The starting design is an 81-residue helical minibinder that lies with its first and third helices against a transporter from Betaproteobacteria, or possibly a single domain of that protein.

Target sequence: MAISARNLFKGKVTALKEGPIHAEVEITTTGGDKIVATLTEASVSSLGLGIGKEAVAVVKAPWVTLLTGTPEYRFSARNQLQGTVSALLKGAVNCQVTVALPGGSTVSAMVTNAAAAELCLAEGTPVTVLFKASHVFVGVPV

Starting binder sequence: SEDVSDAEMDAAMDAMFDAIDAPDDVMEAAMDITWNVRRRLKREDEYAALFMSMATTFLDMGEERLRRHGGGKWAKKKKNQ

Predicted starting complex, target first:
Amino acid sequence: MAISARNLFKGKVTALKEGPIHAEVEITTTGGDKIVATLTEASVSSLGLGIGKEAVAVVKAPWVTLLTGTPEYRFSARNQLQGTVSALLKGAVNCQVTVALPGGSTVSAMVTNAAAAELCLAEGTPVTVLFKASHVFVGVPV
Amino acid sequence: SEDVSDAEMDAAMDAMFDAIDAPDDVMEAAMDITWNVRRRLKREDEYAALFMSMATTFLDMGEERLRRHGGGKWAKKKKNQ
Repeated sequence: MAISARNLFKGKVTALKEGPIHAEVEITTTGGDKIVATLTEASVSSLGLGIGKEAVAVVKAPWVTLLTGTPEYRFSARNQLQGTVSALLKGAVNCQVTVALPGGSTVSAMVTNAAAAELCLAEGTPVTVLFKASHVFVGVPV
Repeated sequence: SEDVSDAEMDAAMDAMFDAIDAPDDVMEAAMDITWNVRRRLKREDEYAALFMSMATTFLDMGEERLRRHGGGKWAKKKKNQ
């Protein structure tokens, strides 16, 4: 059974950009980390999303990409967060990498052991965390 | 029947994530799993609330995607329940 880690970012909605079919929602944690999600307009309505609404952003560790060094390319992923590796847990094939963000949040990424080695990941390594807004789910309190 | 366990919600959430970039038949299967777990869920704790919110967004996204692709099978199944 593979290790399954879900990243939860508890905060409040600080931006809501609505289009005809989809919306982008920005959730800001208490420490200032910002996560962008894409939802249908139906979901914005169903969840009662608006500026100031308490919400949580959820992304699964395997969908998180890590980059080291200065980027040579621009990426379309809406979430690009600077952080520092705080832990690594090697499995048989995959490595769970924990990244500390400036706002106090942590992000778990599941990368192959080969990728971790190629990137020279270790505690203290500066990394960029990347994930698509379409891979972020939004939850609200009852 | 019995209420939904954390493990059942976890499995459905994993299926939701795995379906986002997957072919339509995988998306439909994940939507079936998610919909059935949501129907059975009676718990009102914080974890159940998170699941309900995720399921809402996932099913709305999946319905929109399948509608754009001309997929009537999932909608017909939903109407029969």

All structures and binding changes described here are computational predictions, not experimental observations.

On helix 1, binder Asp10, Asp14 and Asp18 form salt bridges with a basic patch made by target Arg6 and Lys60. Binder Met16, Phe17 and Ile20 gather around target Phe137, joined from helix 3 by Met54, Thr57 and Phe58. Helix 3 stretches from Glu46, paired with target Lys10, to Glu64, which rests on target Ile21. Each mutant is made from the best design so far and compared with it.

Mutant 1 is Ile20→Gln + Met52→Ala. Binder Ile20 sits against target His135 and Phe137, while Met52 has no lasting contact with the target. Predicted binding strength is far lower than for the starting design, which is kept. The mutant cannot be placed reliably on the target. A polar amide may be a poor substitute for isoleucine beside two aromatic rings, though Ala52 could also contribute.

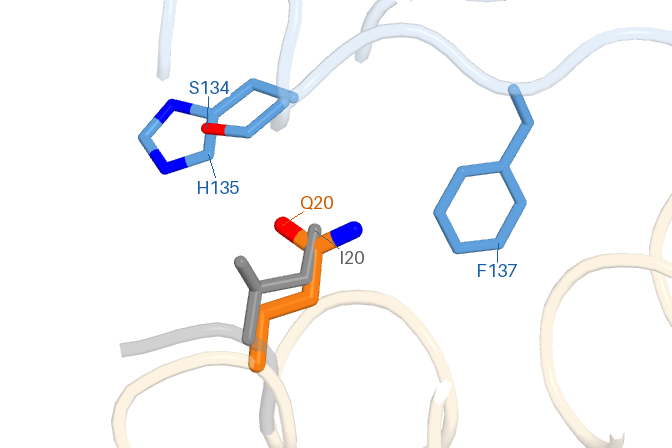
Ile20→Gln near target Ser134, His135 and Phe137, with the old side chain in gray, the new one in orange and target residues in blue. Only one of the repeated predictions is pictured each time, with dashes for its possible hydrogen bonds; a bond that most other predictions lack is treated as absent in the text.

Mutant 2 is Met27→Leu + Asp60→Asn. Binder Met27, on helix 2, makes no consistent target contact; Asp60 touches target Ala42 and hydrogen-bonds to Ser43. In this mutant, the binder's modelled hold on the target is stronger, and both mutations are carried forward. Asn60 keeps the same partners and Leu27 stays out of the interface, so contacts do not explain the gain. A neutral amide may cost less to shield from water than a carboxylate, or leucine may suit the binder's fold.

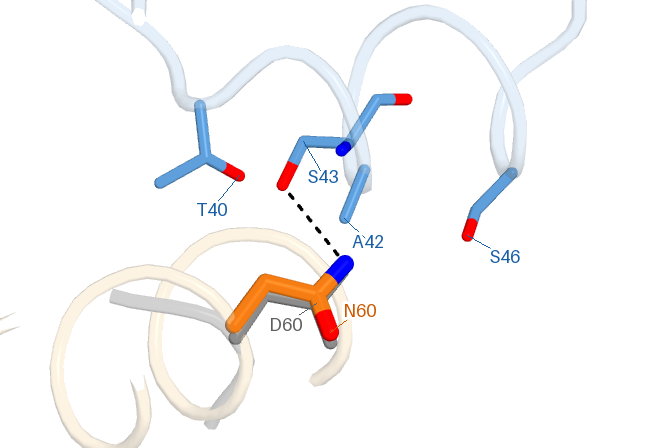
Asp60→Asn beside target Thr40, Ala42, Ser43 and Ser46.

Mutant 3 is Asp21→Ser + Glu64→Arg. Binder Asp21, in the loop after helix 1, hydrogen-bonds to target His135, and binder Glu64 leans on target Ile21. On this prediction, the pair would make binding much weaker, and it is dropped. No dependable bound structure emerges. Serine may be too short to keep the histidine bond, but the charge reversal at position 64 is an equally open explanation.

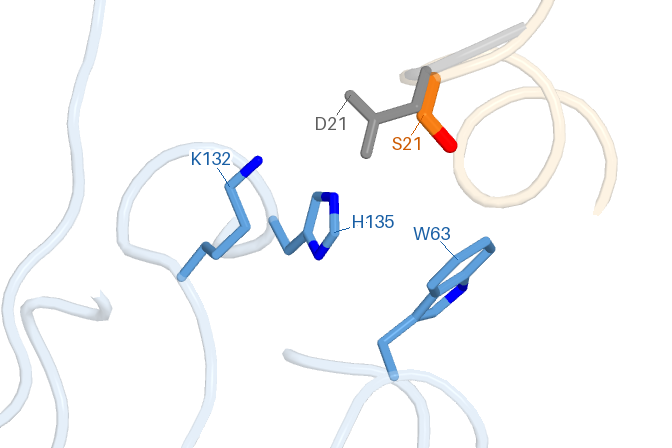
Asp21→Ser, overlaid on the earlier design's pose, with target Trp63, Lys132 and His135.

Mutant 4 is Phe17→His + Thr56→Tyr. Binder Phe17 nestles among target Val58, Val59, Lys60, Trp63 and Phe137, while binder Thr56 meets target Leu47. The computed verdict on binding: greatly worsened, with the binder's position left uncertain. The smaller, more polar histidine probably fills this largely hydrophobic site poorly, and tyrosine may be too bulky at position 56.

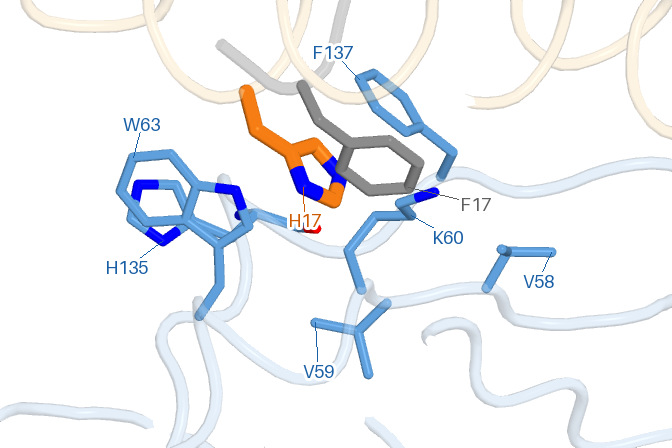
Phe17→His among target Val58, Val59, Lys60, Trp63 and Phe137.

Mutant 5 is Met13→Glu + Met54→Trp. Binder Met13 lies along target Arg6, and binder Met54 touches target Val58 and Phe137. With these mutations, the binder is expected to bind far more loosely. There is no trustworthy complex to inspect. Glutamate could in principle pair with arginine, but any such benefit may be outweighed by lost methionine packing or by a rigid indole crowding the interface.

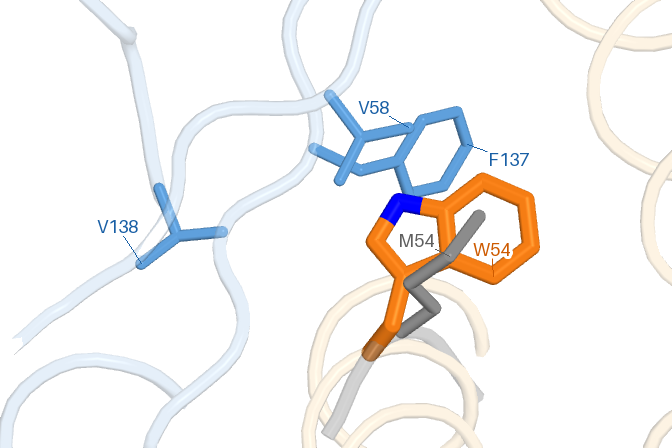
Met54→Trp, superimposed on the earlier design's pose, with target Val58, Phe137 and Val138.

Mutant 6 is Ile20→Gln + Arg67→Ile. Binder Ile20 contacts target His135 and Phe137, whereas Arg67 has no regular partner on the target. Computed binding strength falls far below that of the best design so far, and the docking is unresolved. Gln20 has now fared badly with two different companions, which points toward a need for a nonpolar side chain there.

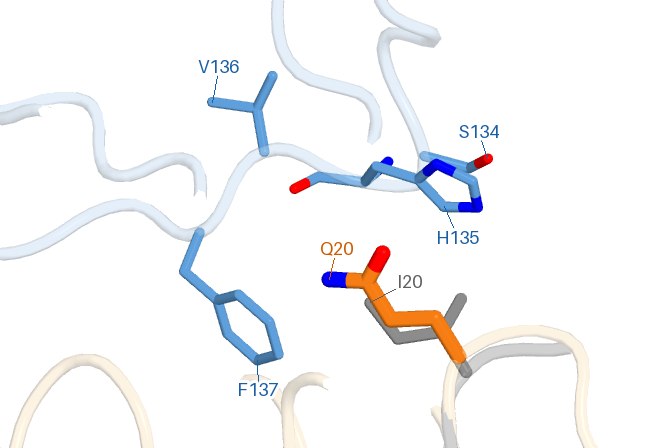
Ile20→Gln, laid onto the earlier design's pose, beside target Ser134, His135, Val136 and Phe137.

Mutant 7 is Asp10→Ser + Arg68→Gly. Binder Asp10 engages target Arg6 through a salt bridge, packing and a backbone hydrogen bond; binder Arg68 only grazes target His22. The predicted hold on the target is much weaker, with no well-defined binding arrangement. Serine cannot supply the salt bridge, and glycine may loosen helix 3, so either could be responsible.

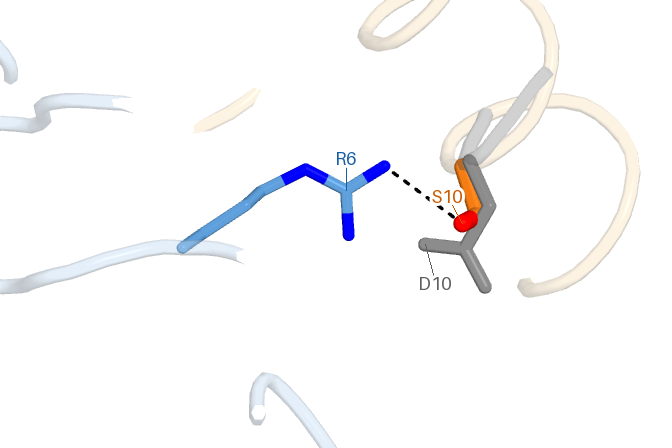
Asp10→Ser next to target Arg6.

Mutant 8 is Asp10→Glu + Met16→Glu. Binder Asp10 pairs with target Arg6, and binder Met16 helps cover target Phe137. By the calculation, these mutations would weaken binding sharply. The new contacts cannot be read with confidence. Placing a charge against the aromatic ring seems the likelier cause, although a longer acid at position 10 might also upset the fit to the arginine.

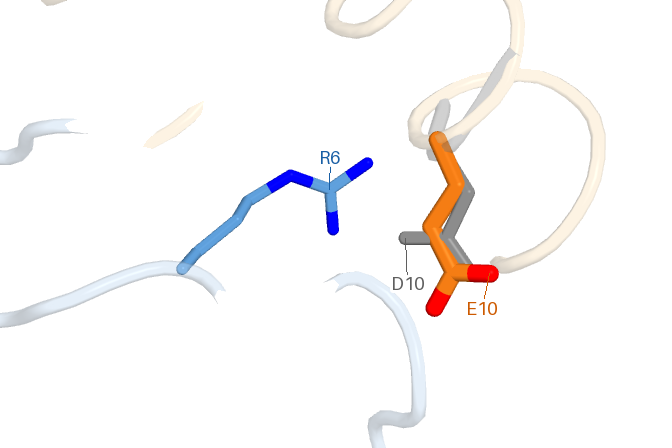
Asp10→Glu, overlaid on the earlier design's pose, with target Arg6.

Mutant 9 is Ala49→Leu + Met52→Ala. Binder Ala49 touches target Val142, and Met52 has no stable target contact. The modelled verdict: binding worsened, so neither mutation is kept. Leu49 rests on target Pro141 instead, while binder Glu46 gains a salt bridge to target Lys10 and binder Leu50 meets target Val56. The larger side chain may nudge helix 3 into a less favorable position, in which case the added contacts reflect a shift more than a better fit.

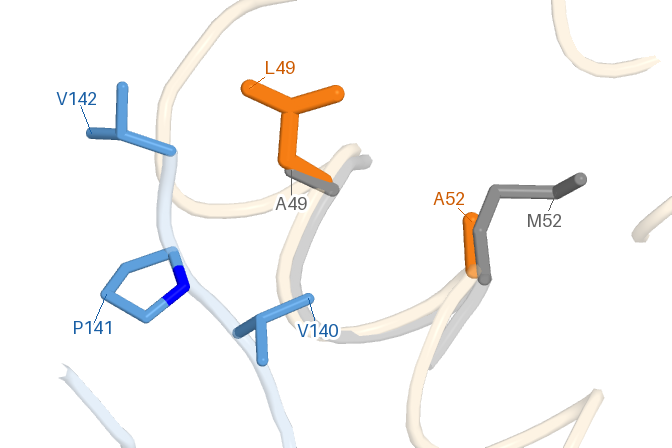
Ala49→Leu + Met52→Ala with target Val140, Pro141 and Val142.

Mutant 10 is Met16→Phe + Phe17→Val. Both original binder residues touch target Phe137, and Phe17 also reaches target Val58, Val59, Lys60 and Trp63. This binder is predicted to attach much more loosely, and finds no convincing seat on the target. Valine probably leaves space unfilled and favors the helix less, and a ring one position earlier would point in a different direction.

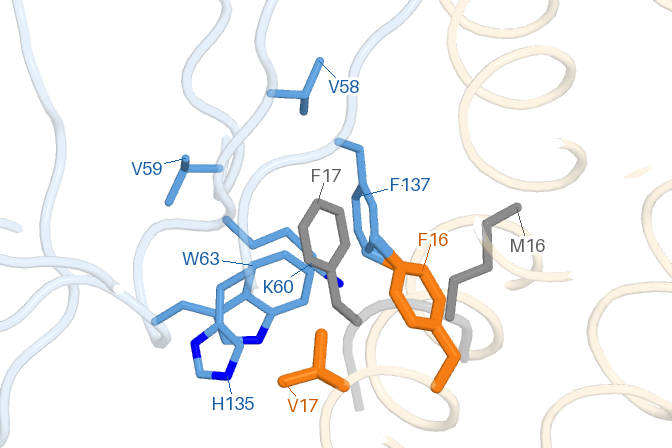
Met16→Phe + Phe17→Val with target Val58, Val59, Lys60, Trp63 and Phe137.

Mutant 11 is Ile20→Gln + Ala49→Tyr. Binder Ile20 lies against target His135 and Phe137, and binder Ala49 against target Val142. Binding strength in the model seems far lower than for the best design so far, and the geometry is undetermined. Gln20 is again suspect, though it is never tested alone, and tyrosine may overfill the space at position 49.

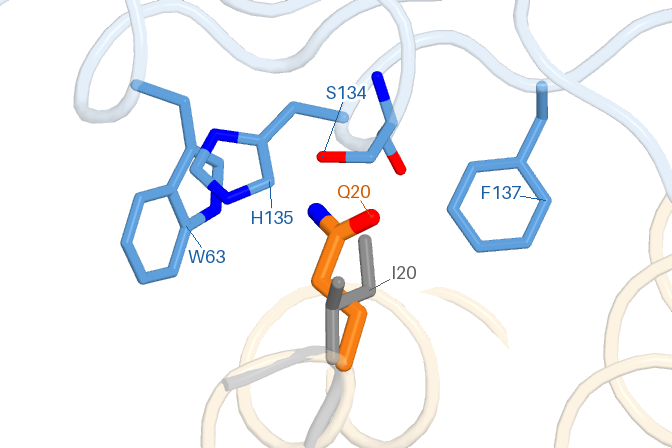
Ile20→Gln, superimposed on the earlier design's pose, with target Trp63, Ser134, His135 and Phe137.

Mutant 12 is Asp14→Tyr + Phe17→Ile. Binder Asp14 bridges target Arg6 and Lys60, and binder Phe17 occupies the site by target Trp63 and Phe137. The binder's computed grip is far weaker, without a credible bound orientation. Lost charge pairing could account for this. So could the missing phenyl ring, since histidine, valine and isoleucine at position 17 have each accompanied a large drop.

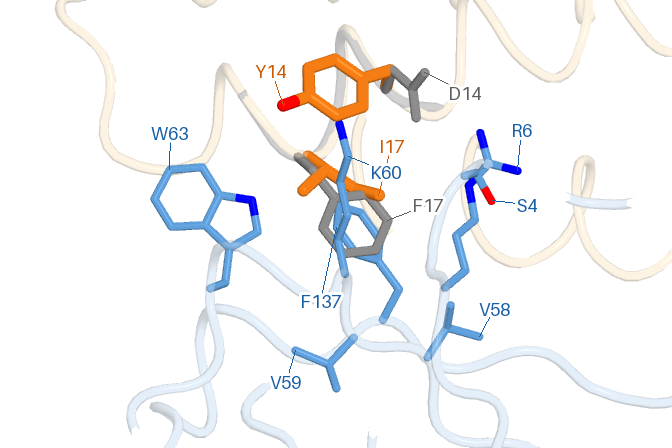
Asp14→Tyr + Phe17→Ile, laid onto the earlier design's pose, with target Arg6, Val58, Lys60, Trp63 and Phe137.

Mutant 13 is Thr56→Ile + Thr57→Gln. These binder threonines touch target Leu47 and Phe137, respectively. On this prediction, the pair would make binding far stronger, and both mutations join Leu27 and Asn60 in the best design so far. Ile56 still meets target Leu47. Gln57 retains target Phe137, adds Leu39 and hydrogen-bonds to the backbone of Val136 and Val138, while binder Met54 loses contact with target Val58.

Glutamine's longer side chain ends in an amide that both donates and accepts hydrogen bonds, which plausibly lets it satisfy exposed strand backbone beyond threonine's reach. Isoleucine should suit a leucine neighbor, and both new residues generally favor helices more than threonine does. How the gain divides between them is unknown.

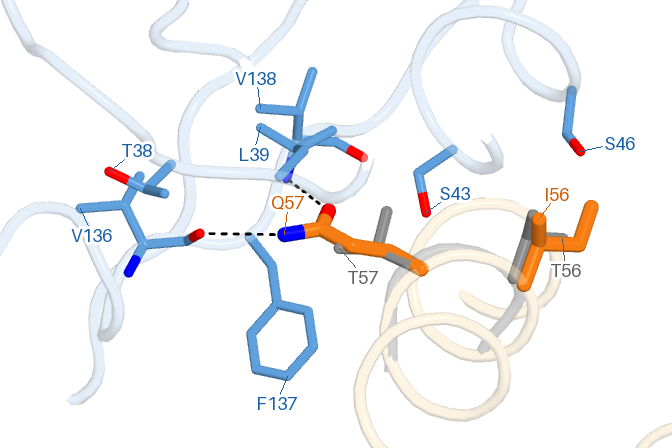
Thr56→Ile + Thr57→Gln with target Leu39, Ser43, Val136, Phe137 and Val138.

Mutant 14 is Asp14→Gln + Met16→Ile. Binder Asp14 forms salt bridges with target Arg6 and Lys60, and binder Met16 rests on target Phe137. The predicted verdict: binding worsened, and the pair is set aside. Ile16 keeps the aromatic contact, but Gln14 offers only a hydrogen bond to target Lys60. Binder Glu46 gains a salt bridge to target Lys10, and binder Gln57 adds packing against target Val138. Meanwhile, target Arg6 loses its backbone hydrogen bond with binder Asp10 and its contact with Met13, and binder Phe17 leaves target Val58. Neutralizing position 14 may loosen this whole stretch of helix 1, though the branched Ile16 could share the blame.

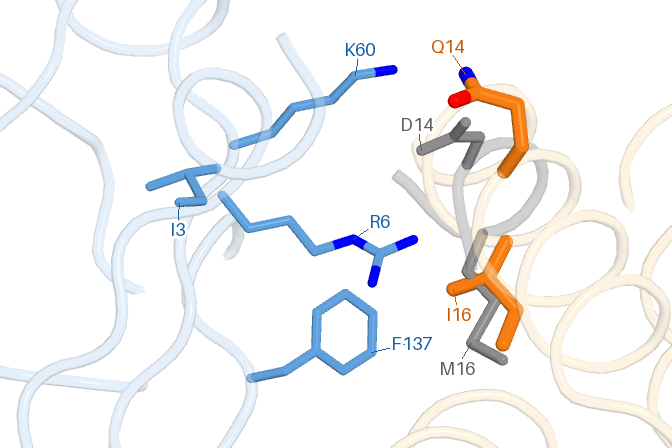
Asp14→Gln + Met16→Ile with target Ile3, Arg6, Lys60 and Phe137.

Mutant 15 is Asp18→Leu + Gln57→Ile. Binder Asp18 pairs with target Lys60; binder Gln57 touches target Leu39 and Phe137 and bonds to the nearby backbone. The mutant is expected to bind much less tightly, and its placement is unreliable. Neither new side chain can make a hydrogen bond or salt bridge, so polar anchors are probably lost on both helices.

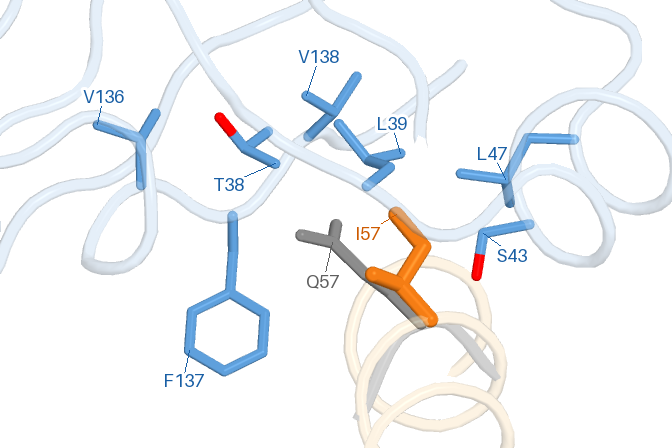
Gln57→Ile, overlaid on the earlier design's pose, with target Leu39, Val136, Phe137 and Val138.

Mutant 16 is Asp21→Ser + Gln57→Trp. Binder Asp21 now has a salt bridge to target Lys132 as well as its bond to His135, and binder Gln57 holds the backbone of target Val136 and Val138. Predicted binding strength is far below that of the best design so far, with no clear binding mode. Tryptophan is bulky and cannot reproduce the amide's paired bonds. Ser21 also accompanied the large loss in mutant 3, so both mutations are plausible causes.

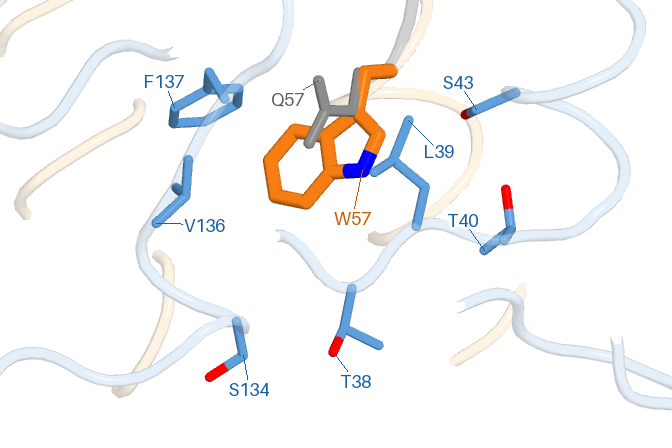
Gln57→Trp, superimposed on the earlier design's pose, with target Thr38, Leu39, Val136 and Phe137.

Mutant 17 is Met13→Ala + Glu64→Tyr. Binder Met13 flanks target Arg6, and binder Glu64 touches target Ile21. The modelled hold on the target is weaker, and neither mutation is retained. Tyr64 contacts target Ile21 and His22. Binder Ala13, Tyr47 and Phe51 settle against target Ile3, whose backbone gains a hydrogen bond with binder Asp10. Target Arg6, however, loses its salt bridge to binder Asp10 and its hydrogen bond to binder Tyr47. Methionine may help hold the arginine in place for those partners, although an effect of Tyr64 cannot be excluded.

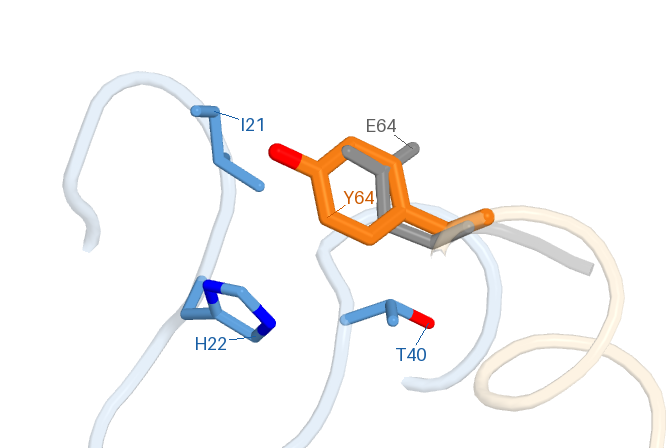
Glu64→Tyr beside target Ile21, His22 and Thr40.

The best design overall is mutant 13, which carries Met27→Leu + Thr56→Ile + Thr57→Gln + Asp60→Asn. It is predicted to bind far better than the starting design, and its interface is modelled with confidence.

Final binder sequence: SEDVSDAEMDAAMDAMFDAIDAPDDVLEAAMDITWNVRRRLKREDEYAALFMSMAIQFLNMGEERLRRHGGGKWAKKKKNQ

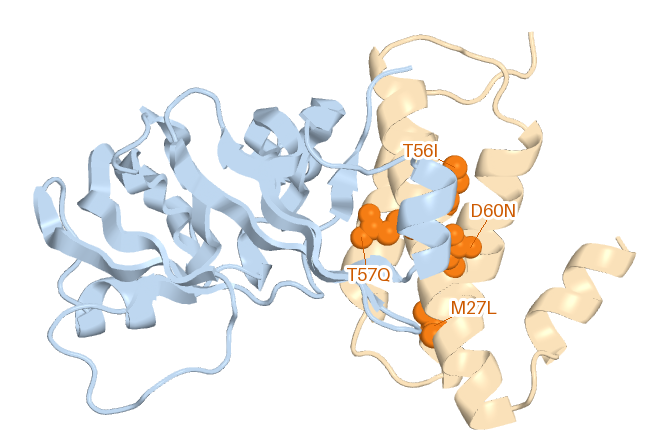
The whole final complex, with the target in pale blue, the binder in pale orange and the side chains that differ from the start as orange spheres.

Because the mutations come in pairs, preferences at single positions remain inferences. The predictions favor a nonpolar cluster around target Phe137, built from binder Met16, Phe17, Ile20, Met54 and Phe58, with the most repeated support for a phenyl ring at 17 and an aliphatic side chain at 20. Around it they favor acids: binder Asp10, Asp14 and Asp18 facing target Arg6 and Lys60, and binder Asp21 facing target Lys132 and His135. Binder Met13 and Tyr47 appear to steady the arginine.

On helix 3, the favored combination is a glutamine at 57 that reaches the backbone of target Val136 and Val138, an isoleucine at 56 against target Leu47, and a neutral amide at 60 beside target Ser43. The predictions argue against polar or charged residues in the nonpolar cluster, removal of the flanking acids, extra bulk at binder positions 49 and 54, and trading the amide at 57 for a hydrophobic side chain.